# A minibinder against a Paramecium kinase

The target is a kinase from Paramecium.

Target sequence: MSLQQQLQQAFFEQQISGHSIFIKLNDGEFVAKSYSIENNNEQNFYEWIQQIDGYQEFFSQYNGVVILEKSQQLSNQQTINSQQQWLNSLISKRYNPNNTKYLLLENLTQNSQNLRILDLKLGYTVHKESHVQRYENSTSSKIGLRICGMKIQENNELVIFKDKHWGRTISVEELVESLKTFFNLKNRNSKLSFKLEILKEAIDKIESLKQFITNHCKQVISWQGTSLLLIYRDDNDFKIKLIDFSNTKVDPESTEINAEIIKALNSLQDIIKQI

Starting minibinder: SEKAKDEFLAALREAMLESSPDEARARVRARYDALVAQGDDDLERRLLSAFAQFLSEQSGGGQGASDDDDDDPKQKALYQVLQAFDKRYAARVS

Predicted starting complex, target first:
Amino acid sequence: MSLQQQLQQAFFEQQISGHSIFIKLNDGEFVAKSYSIENNNEQNFYEWIQQIDGYQEFFSQYNGVVILEKSQQLSNQQTINSQQQWLNSLISKRYNPNNTKYLLLENLTQNSQNLRILDLKLGYTVHKESHVQRYENSTSSKIGLRICGMKIQENNELVIFKDKHWGRTISVEELVESLKTFFNLKNRNSKLSFKLEILKEAIDKIESLKQFITNHCKQVISWQGTSLLLIYRDDNDFKIKLIDFSNTKVDPESTEINAEIIKALNSLQDIIKQI
Amino acid sequence: SEKAKDEFLAALREAMLESSPDEARARVRARYDALVAQGDDDLERRLLSAFAQFLSEQSGGGQGASDDDDDDPKQKALYQVLQAFDKRYAARVS
């Protein structure tokens, strides 16, 4: 079954169940991320960043855009059995005519027996007035970082789940403790040398990301709303990825680094050095 | 059992279709309490794991539903219910 057909089927199922803006495709190889036609900032960002060799080290691999046509959202030209007629009636009640485009991205969070994911919103301040209190009243204004989510899966069982609402309420000290939990530093069955090696790897990867941004990303004039995703698989595969570019801005004529993202990455690096 | 887990997951899906956070919260609490009353601590642990997994998938599996664009009040309400159930369970079994 083609990716287009899989997307069409998943779109119908999502309208019934009320699932998220992400659809897993091709046995979880890809995610299809929906976005508004009126806001193509993230598409523009991926179209630009994919031209830089090696971008996949720090960003999701981008596989273009898939468009679900209006007629494919509602089955009005096909032979339909009674179950599909009922389903199309439900979809018609929930139909959003403007939500038809999907970014096709690498699935960064594909399950494994042991999977740890931490989403860190980067930035001390925000331009959007309705979100100012969210930054001022959280760790963001203090250290340039806020947890938007943490997921820990061990032996195929979800052991820890923390969402963005919890992340907005915690202290800096609680954020630091959460980092220790993410890196599995409290596991008494793990050697200290392994714990120190993962922390050094994290510090080194953040340094490499800062260099990548400095060397290749001068055209990004705003990093508002971006997150750093920390991904730790099976206790031996650690990655960092920048995500969530719906509010980024790229100017091809810009020649100067936006230092705000570097400041936030420095803060994370400093915190990890002091664990 | 697997049947109780499937019934709870169905209630979670139905709660996301409710018109208000209060209705979503009430539906989940009623079904959870009914299922826990018929089971043991292992069943409750499994229901809590299924609850957490469901909410995790609503958040895009950790790959970046924007923190900035939409707070879904029903997802927030259900996360609060999960936190309350986790706390209650931990207090009872410790």
């Amino acid at each position: 079954m083609s990716l287009q057909q899989q997307l069409q089927q998943a779109f119908f199922e999502q309208q019934i169940s009320g699932h998220s803006i992400f659809i897993k495709l091709n046995d979880g190889e890809f995610v299809a991320k929906s976005y508004s036609i009126e806001n193509n900032n993230e598409q523009n960002f991926y179209e630009w960043i994919q031209q830089i060799d090696g971008y996949q080290e720090f960003f999701s691999q981008y596989n273009g855009v898939v468009i679900l046509e209006k007629s494919q959202q509602l089955s009005n030209q096909q032979t339909i059995n009674s179950q599909q007629q009922w389903l199309n009636s439900l979809i018609s009640k929930r139909y959003n005519p403007n939500n038809t485009k999907y970014l096709l991205l690498e699935n960064l969070t594909q399950n494994s027996q042991n999977l740890r994911i931490l989403d860190l919103k980067l930035g001390y301040t925000v331009h959007k007035e309705s979100h100012v209190q969210r930054y001022e009243n959280s760790t963001s204004s203090k250290i340039g970082l806020r947890i938007c989510g943490m997921k820990i899966q061990e032996n195929n069982e979800l052991v820890i789940f923390k969402d963005k609402h919890w992340g907005r309420t915690i202290s800096v000290e609680e954020l630091v403790e959460s980092l220790k939990t993410f890196f599995n530093l409290k596991n008494r069955n793990s050697k200290l040398s392994f714990k120190l090696e993962i922390l050094k790897e994290a510090i080194d990867k953040i340094e490499s990301l800062k260099q990548f941004i400095t060397n290749h990303c001068k055209q990004v004039i705003s990093w508002q709303g971006t997150s750093l995703l920390l991904i730790y698989r099976d206790d031996n595969d650690f990655k960092i990825k920048l995500i969530d570019f719906s509010n980024t801005k790229v100017d091809p004529e810009s020649t100067e680094i936006n230092a705000e993202i570097i400041k936030a990455l420095n803060s994370l690096q400093d915190i990890i050095k002091q664990i | 059992s697997e049947k109780a887990k499937d019934e709870f997951l169905a209630a979670l899906r139905e709660a996301m279709l409710e018109s208000s956070p209060d209705e979503a919260r009430a539906r989940v609490r009623a079904r959870y309490d009914a299922l826990v009353a018929q089971g043991d601590d292992d069943l409750e642990r499994r229901l809590l794991s299924a609850f957490a997994q469901f909410l995790s998938e609503q958040s895009g599996g950790g790959q970046g539903a924007s923190d900035d664009d939409d707070d879904d009040p029903k997802q927030k309400a259900l996360y609060q219910v999960l936190q309350a159930f986790d706390k209650r369970y931990a207090a009872r079994v410790s």

The structures and binding changes described here all come from a model's assessment of each variant's interface, not from measurement.

## Helices 3 and 4 and the loop between them

Introduce Tyr79→Ser in round 1 and what you get is an improvement in predicted binding. On the binder's helix 4, the tyrosine lies against target Phe161, Lys162, Asp163 and Trp166. Serine instead hydrogen-bonds to Asp163 and touches His165, while binder Gln83 settles onto Trp166. A small hydrogen-bond donor seems to suit this spot better than a ring, and the variant becomes the running best.

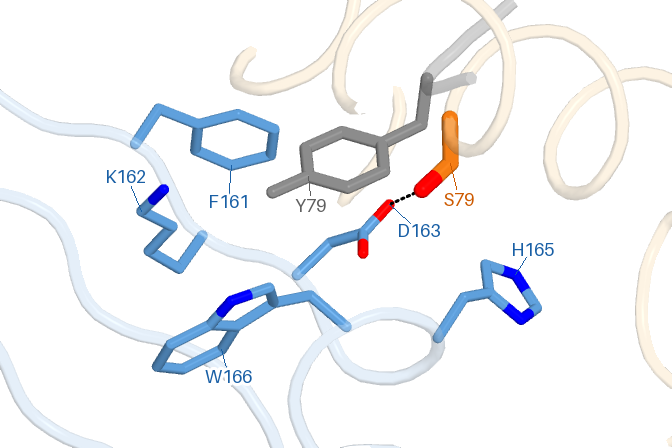
Tyr79→Ser beside target Phe161, Asp163, His165 and Trp166, with the old side chain gray, the new one orange and target residues blue. Each close-up shows one of several predicted models, with close polar atoms joined by dashes; the text counts only contacts that most of the models share.

In round 2, Ala52→Asn/Ser56→His/Glu57→Asp/Ala65→Ser improves predicted binding. On helix 3, His56 keeps the serine's contact with target Phe161, reaches Leu158 and hydrogen-bonds to Lys151. Asn52 rests on Phe161 as alanine did, and Asp57 makes no lasting contact. In the loop, where alanine only grazed the target, Ser65 meets Cys148 and hydrogen-bonds to Asp244 and, through its backbone, Asp119. The new polar contacts may explain the gain, but no single mutation can be credited. All four carry forward.

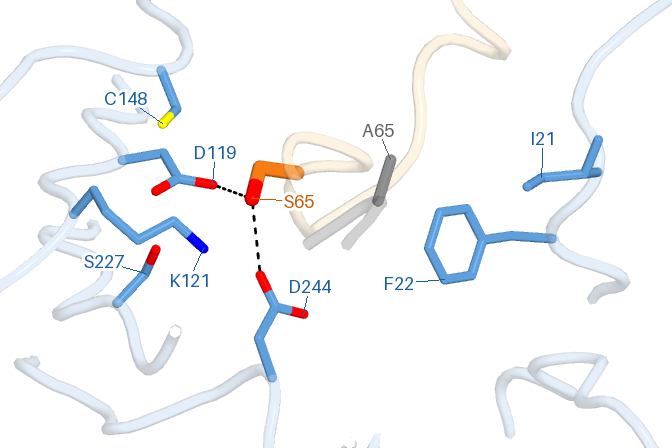
Ala65→Ser among target Phe22, Asp119, Cys148 and Asp244.

Round 3 examines Asp71→Leu, in the loop's acidic stretch. Modelled binding is sharply diminished by it. The aspartate forms salt bridges with target Lys164 and Arg168 and lies against His165, whereas leucine holds on to nothing. Binder Asp70 picks up Arg168, but that apparently cannot replace a carboxylate placed between two positive side chains. Asp71 stays.

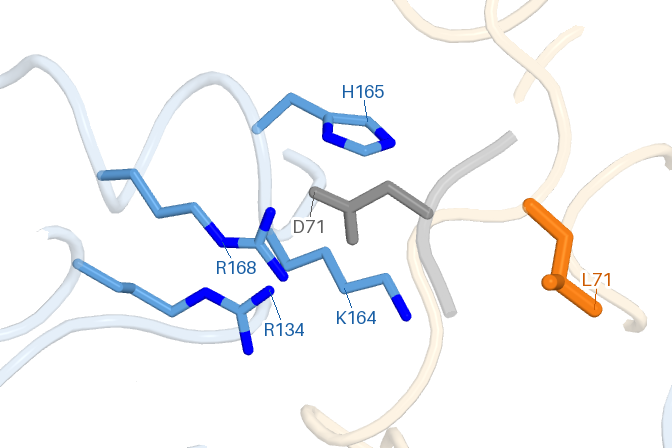
Asp71→Leu near target Arg134, Lys164, His165 and Arg168.

Introduce Gly60→Ile/Gly64→Leu/Asp67→Val/Asp71→Leu in round 4 and you get a steep decline in predicted binding. The binder shifts, with Ile60 meeting target Phe22 and Leu64 lying against Ile117, Met150 and Phe161. But Val67 gives up the aspartate's salt bridges to Arg134, Arg146 and Arg168, and those from position 71 go too. The added hydrophobic contact evidently does not compensate, though Asp71→Leu alone could account for a drop this large. The set is discarded.

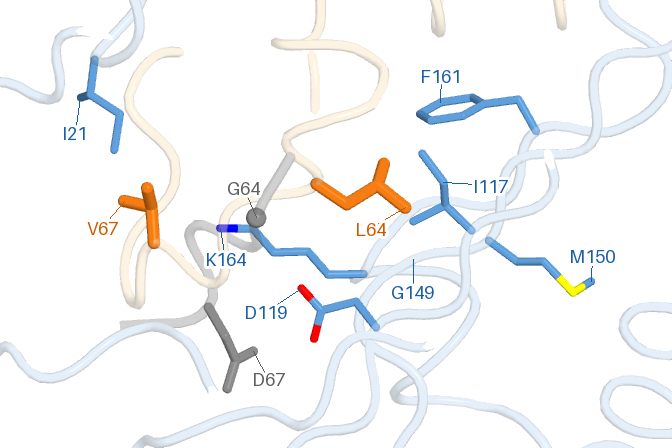
Asp67→Val and Gly64→Leu with target Ile21, Ile117, Met150, Phe161 and Lys164.

## Helix 3 and the target's strands

In round 5, Asn52→Met has essentially no effect on predicted binding. Asparagine touches only target Phe161, while methionine stretches along the strand from Leu158 to Phe161, and binder Arg45 gains a salt bridge to Glu157. Binder Ser65 and Ser79 each lose a contact, so the changes may cancel. The running best keeps Asn52.

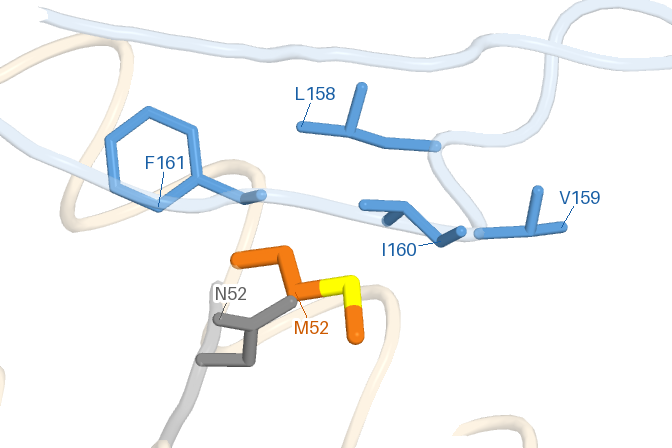
Asn52→Met along target Leu158, Val159, Ile160 and Phe161.

Round 6 examines Gln58→Leu, at the end of helix 3. Computed binding is practically unaffected by it, and it is not adopted. Neither side chain makes a persistent contact with the target. Binder Ser65 again loses its hydrogen bond to target Asp244, which suggests that this bond is worth little.

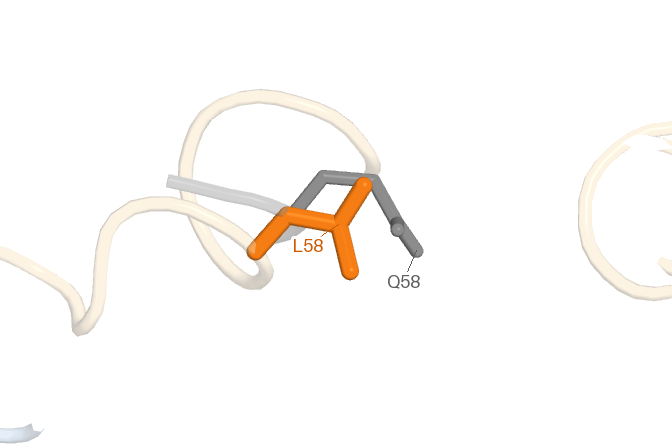
Gln58→Leu, with no target residue near enough to draw.

## The loop and its flanking helices

Introduce His56→Tyr/Gly64→Phe/Asp68→Tyr/Asp71→Val in round 7 and the result is a large fall in predicted binding. Tyr56 preserves the hydrogen bond to target Lys151 but leaves Leu158, and Phe64 fits against Gly149, Met150 and Phe161. Tyr68 trades a hydrogen bond to Asn247 for contact with Ile21, Val71 forfeits the salt bridges, and the binder moves. Removing acidic residues beside a basic surface is a plausible cause, though the mutations cannot be separated. None is kept.

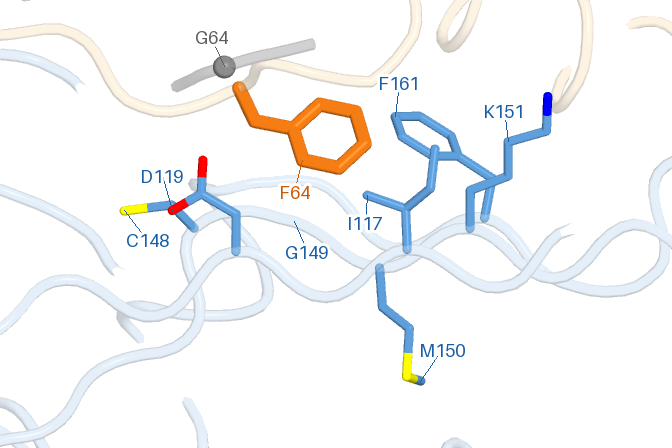
Gly64→Phe against target Asp119, Gly149, Met150 and Phe161.

In round 8, Gln53→Val/Gln63→Asn/Asp71→Ser/Asp86→Ser weakens predicted binding. Asn63 retains the glutamine's hydrogen bonds to the target backbone at Glu106 and Leu108, though it no longer reaches Val31, and Val53 slips back from Leu158. Both serines lose salt bridges, Ser71 to Lys164 and Arg168, and Ser86, on helix 4, to Lys162. Lost charge pairing is the likeliest reason, and the running best stands.

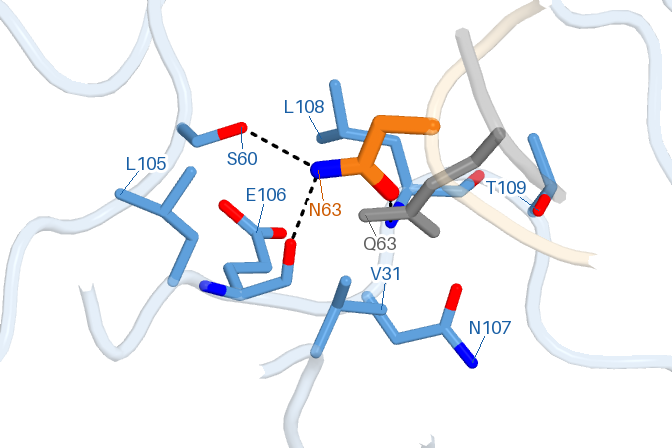
Gln63→Asn beside target Val31, Glu106, Asn107 and Leu108.

Round 9 examines Asp71→Val by itself. Modelled binding is diminished by it, though less than by leucine. Valine likewise finds no stable partner, but binder Asp70 now pairs with both target Lys164 and Arg168, which may soften the loss. The neighbouring acid appears to be only a partial substitute, so Asp71 remains.

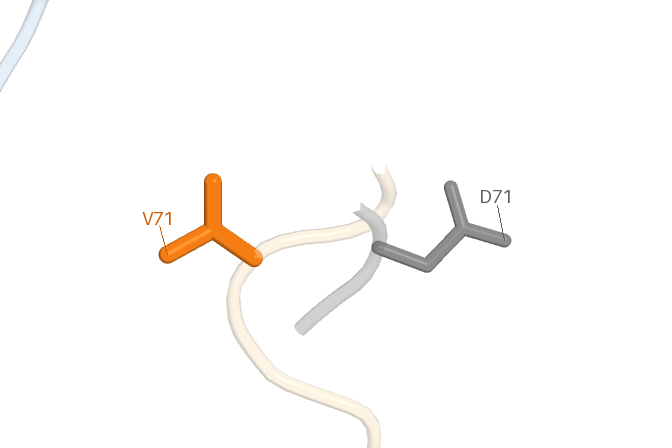
Asp71→Val, with the old binder laid onto the new pose and no target residue near enough to draw.

Introduce His56→Phe in round 10 and predicted binding drops a long way. The new ring still lies against target Lys151 and Phe161, but it cannot hydrogen-bond to the lysine and no longer touches Leu158. Binder Ser65 also loses both its hydrogen bonds. Since tyrosine kept the Lys151 bond in a variant that also fared badly, histidine's fit may matter along with its polarity. His56 is retained.

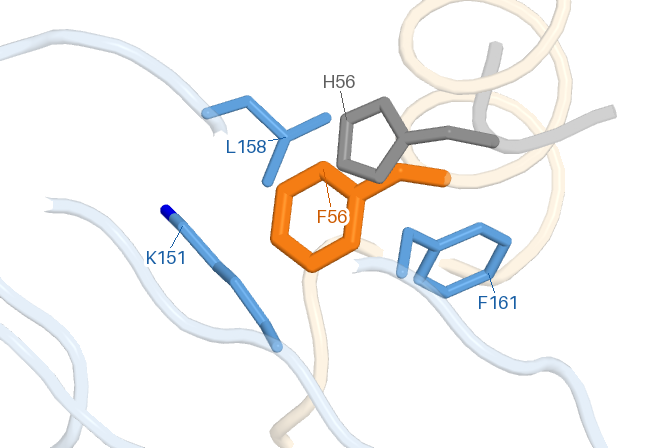
His56→Phe beside target Lys151, Leu158 and Phe161.

In round 11, His56→Ala/Gln58→Ser/Gln63→Phe/Lys76→Ala weakens computed binding. Ala56 touches only target Phe161, giving up Lys151 and Leu158. Ser58 merely brushes His19, and Ala76 stays against His165 as the lysine did. Phe63 exchanges the glutamine's hydrogen bonds for a largely nonpolar patch including Ile117, Gly149, Met150 and Leu229. Losing the histidine could mask a benefit there, but this variant cannot tell us, and it is set aside.

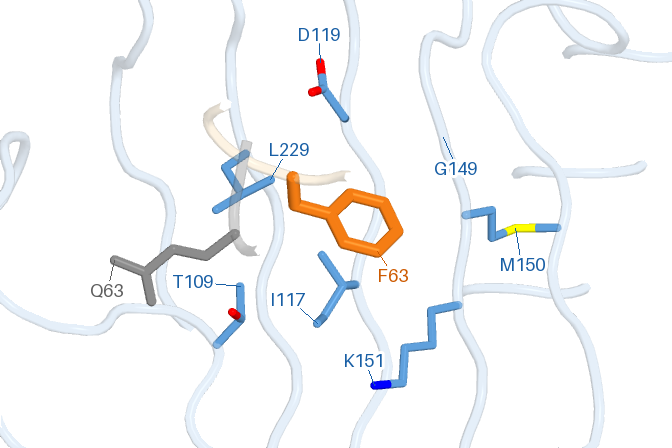
Gln63→Phe among target Thr109, Ile117, Gly149, Met150, Lys151 and Leu229.

## Helix 4, the loop and helix 1

Round 12 examines Ser79→Asp. Predicted binding is greatly diminished by it, and the model cannot place the binder reliably, so there are no new contacts to read. Serine hydrogen-bonds to target Asp163, and a carboxylate in its place would presumably be repelled. Ser79 stays.

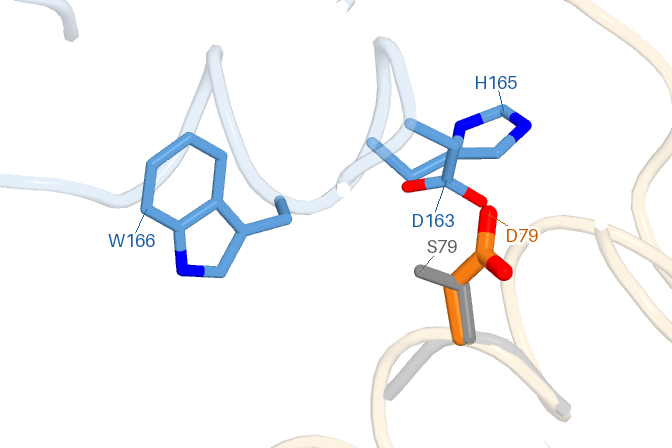
Ser79→Asp near target Asp163, His165 and Trp166, with the variant laid onto the earlier design's pose.

Introduce Gln58→Leu/Gln63→Phe/Lys74→Gln/Phe85→Leu in round 13 and you get an improvement in predicted binding. With His56 present this time, Phe63 leaves the glutamine's site to lie against target Ile117, Asp119, Gly149 and Lys151. Gln74 hydrogen-bonds to Lys93, where the binder's lysine made no steady contact and would have faced a like charge. Leu58 skims Leu90 and Arg94, and position 85 remains out of contact.

The pose shifts as well, with Arg13 and Met16 of the binder's helix 1 now engaging target Trp86 and Lys93. The gain may come from this broader interface, but it belongs to the set, since Gln58→Leu was neutral alone and the others are never tested singly. This becomes the running best.

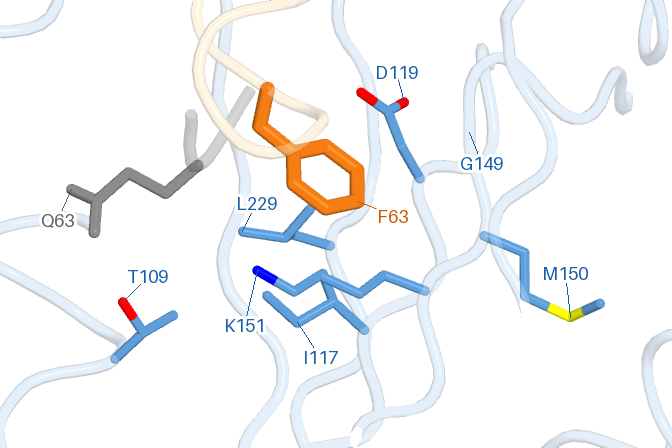
Gln63→Phe with target Ile117, Asp119, Gly149 and Lys151.

In round 14, Arg13→Gln/Phe54→Tyr/Leu58→Ile/Asp67→Leu weakens predicted binding. Positions 13 and 54 both let go of target Trp86, and Ile58 only grazes His19 as the binder shifts. Leu67 makes a backbone hydrogen bond to Lys164 but loses the salt bridges to Arg134, Arg146 and Arg168. Either the lost tryptophan contacts or the lost charge could be responsible, and the mutations are dropped.

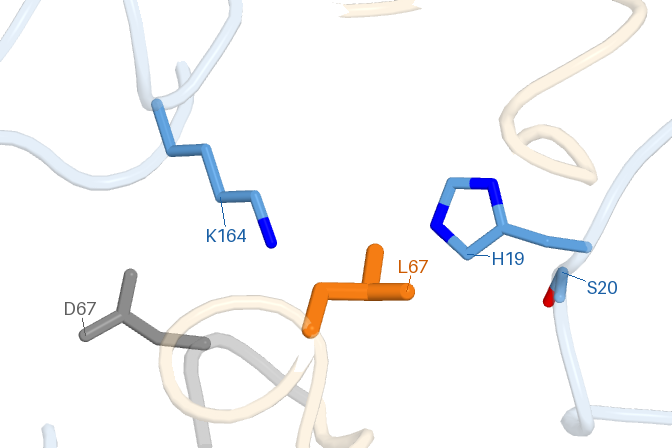
Asp67→Leu near target His19, Ser20 and Lys164, with the old binder laid onto the new pose.

## The whole interface

The best design overall is the one from round 13, which combines its mutations with those of rounds 1 and 2. It is predicted to bind far better than the starting design, with a confidently modelled interface.

Final sequence: SEKAKDEFLAALREAMLESSPDEARARVRARYDALVAQGDDDLERRLLSAFNQFLHDLSGGGFGSSDDDDDDPQQKALSQVLQALDKRYAARVS

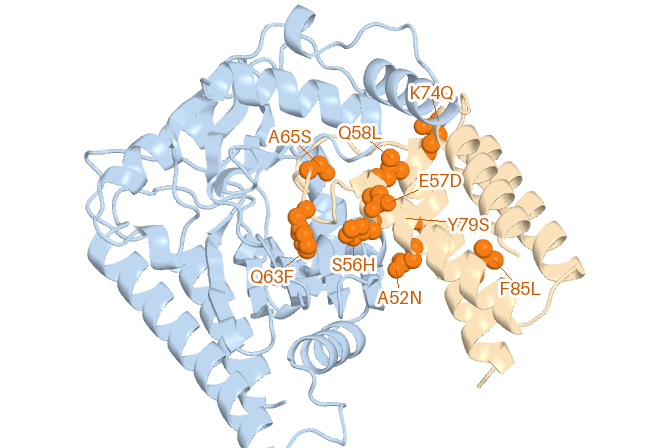
The final complex, with the target pale blue, the binder pale orange and side chains that differ from the start as orange spheres.

The predictions favor an acidic loop facing the target's Arg134, Arg146, Lys164 and Arg168. The evidence is firmest for binder Asp71, while Asp67 makes extensive salt bridges but was replaced only alongside other residues. They also favor histidine at binder position 56, against target Lys151, Leu158 and Phe161, and a small, neutral hydrogen-bond donor at 79, beside target Asp163.

More tentatively, the model favors an aromatic residue at binder position 63 near target Ile117 and Gly149, a neutral polar one at 74 near Lys93, and binder Arg13, Leu17 and Phe54 around target Trp86. Positions 52 and 58 tolerate the single changes tried. The things to avoid are an acid at 79, phenylalanine at 56, and trading the loop's aspartates for hydrophobic side chains, which lowered predicted binding in every variant that did so.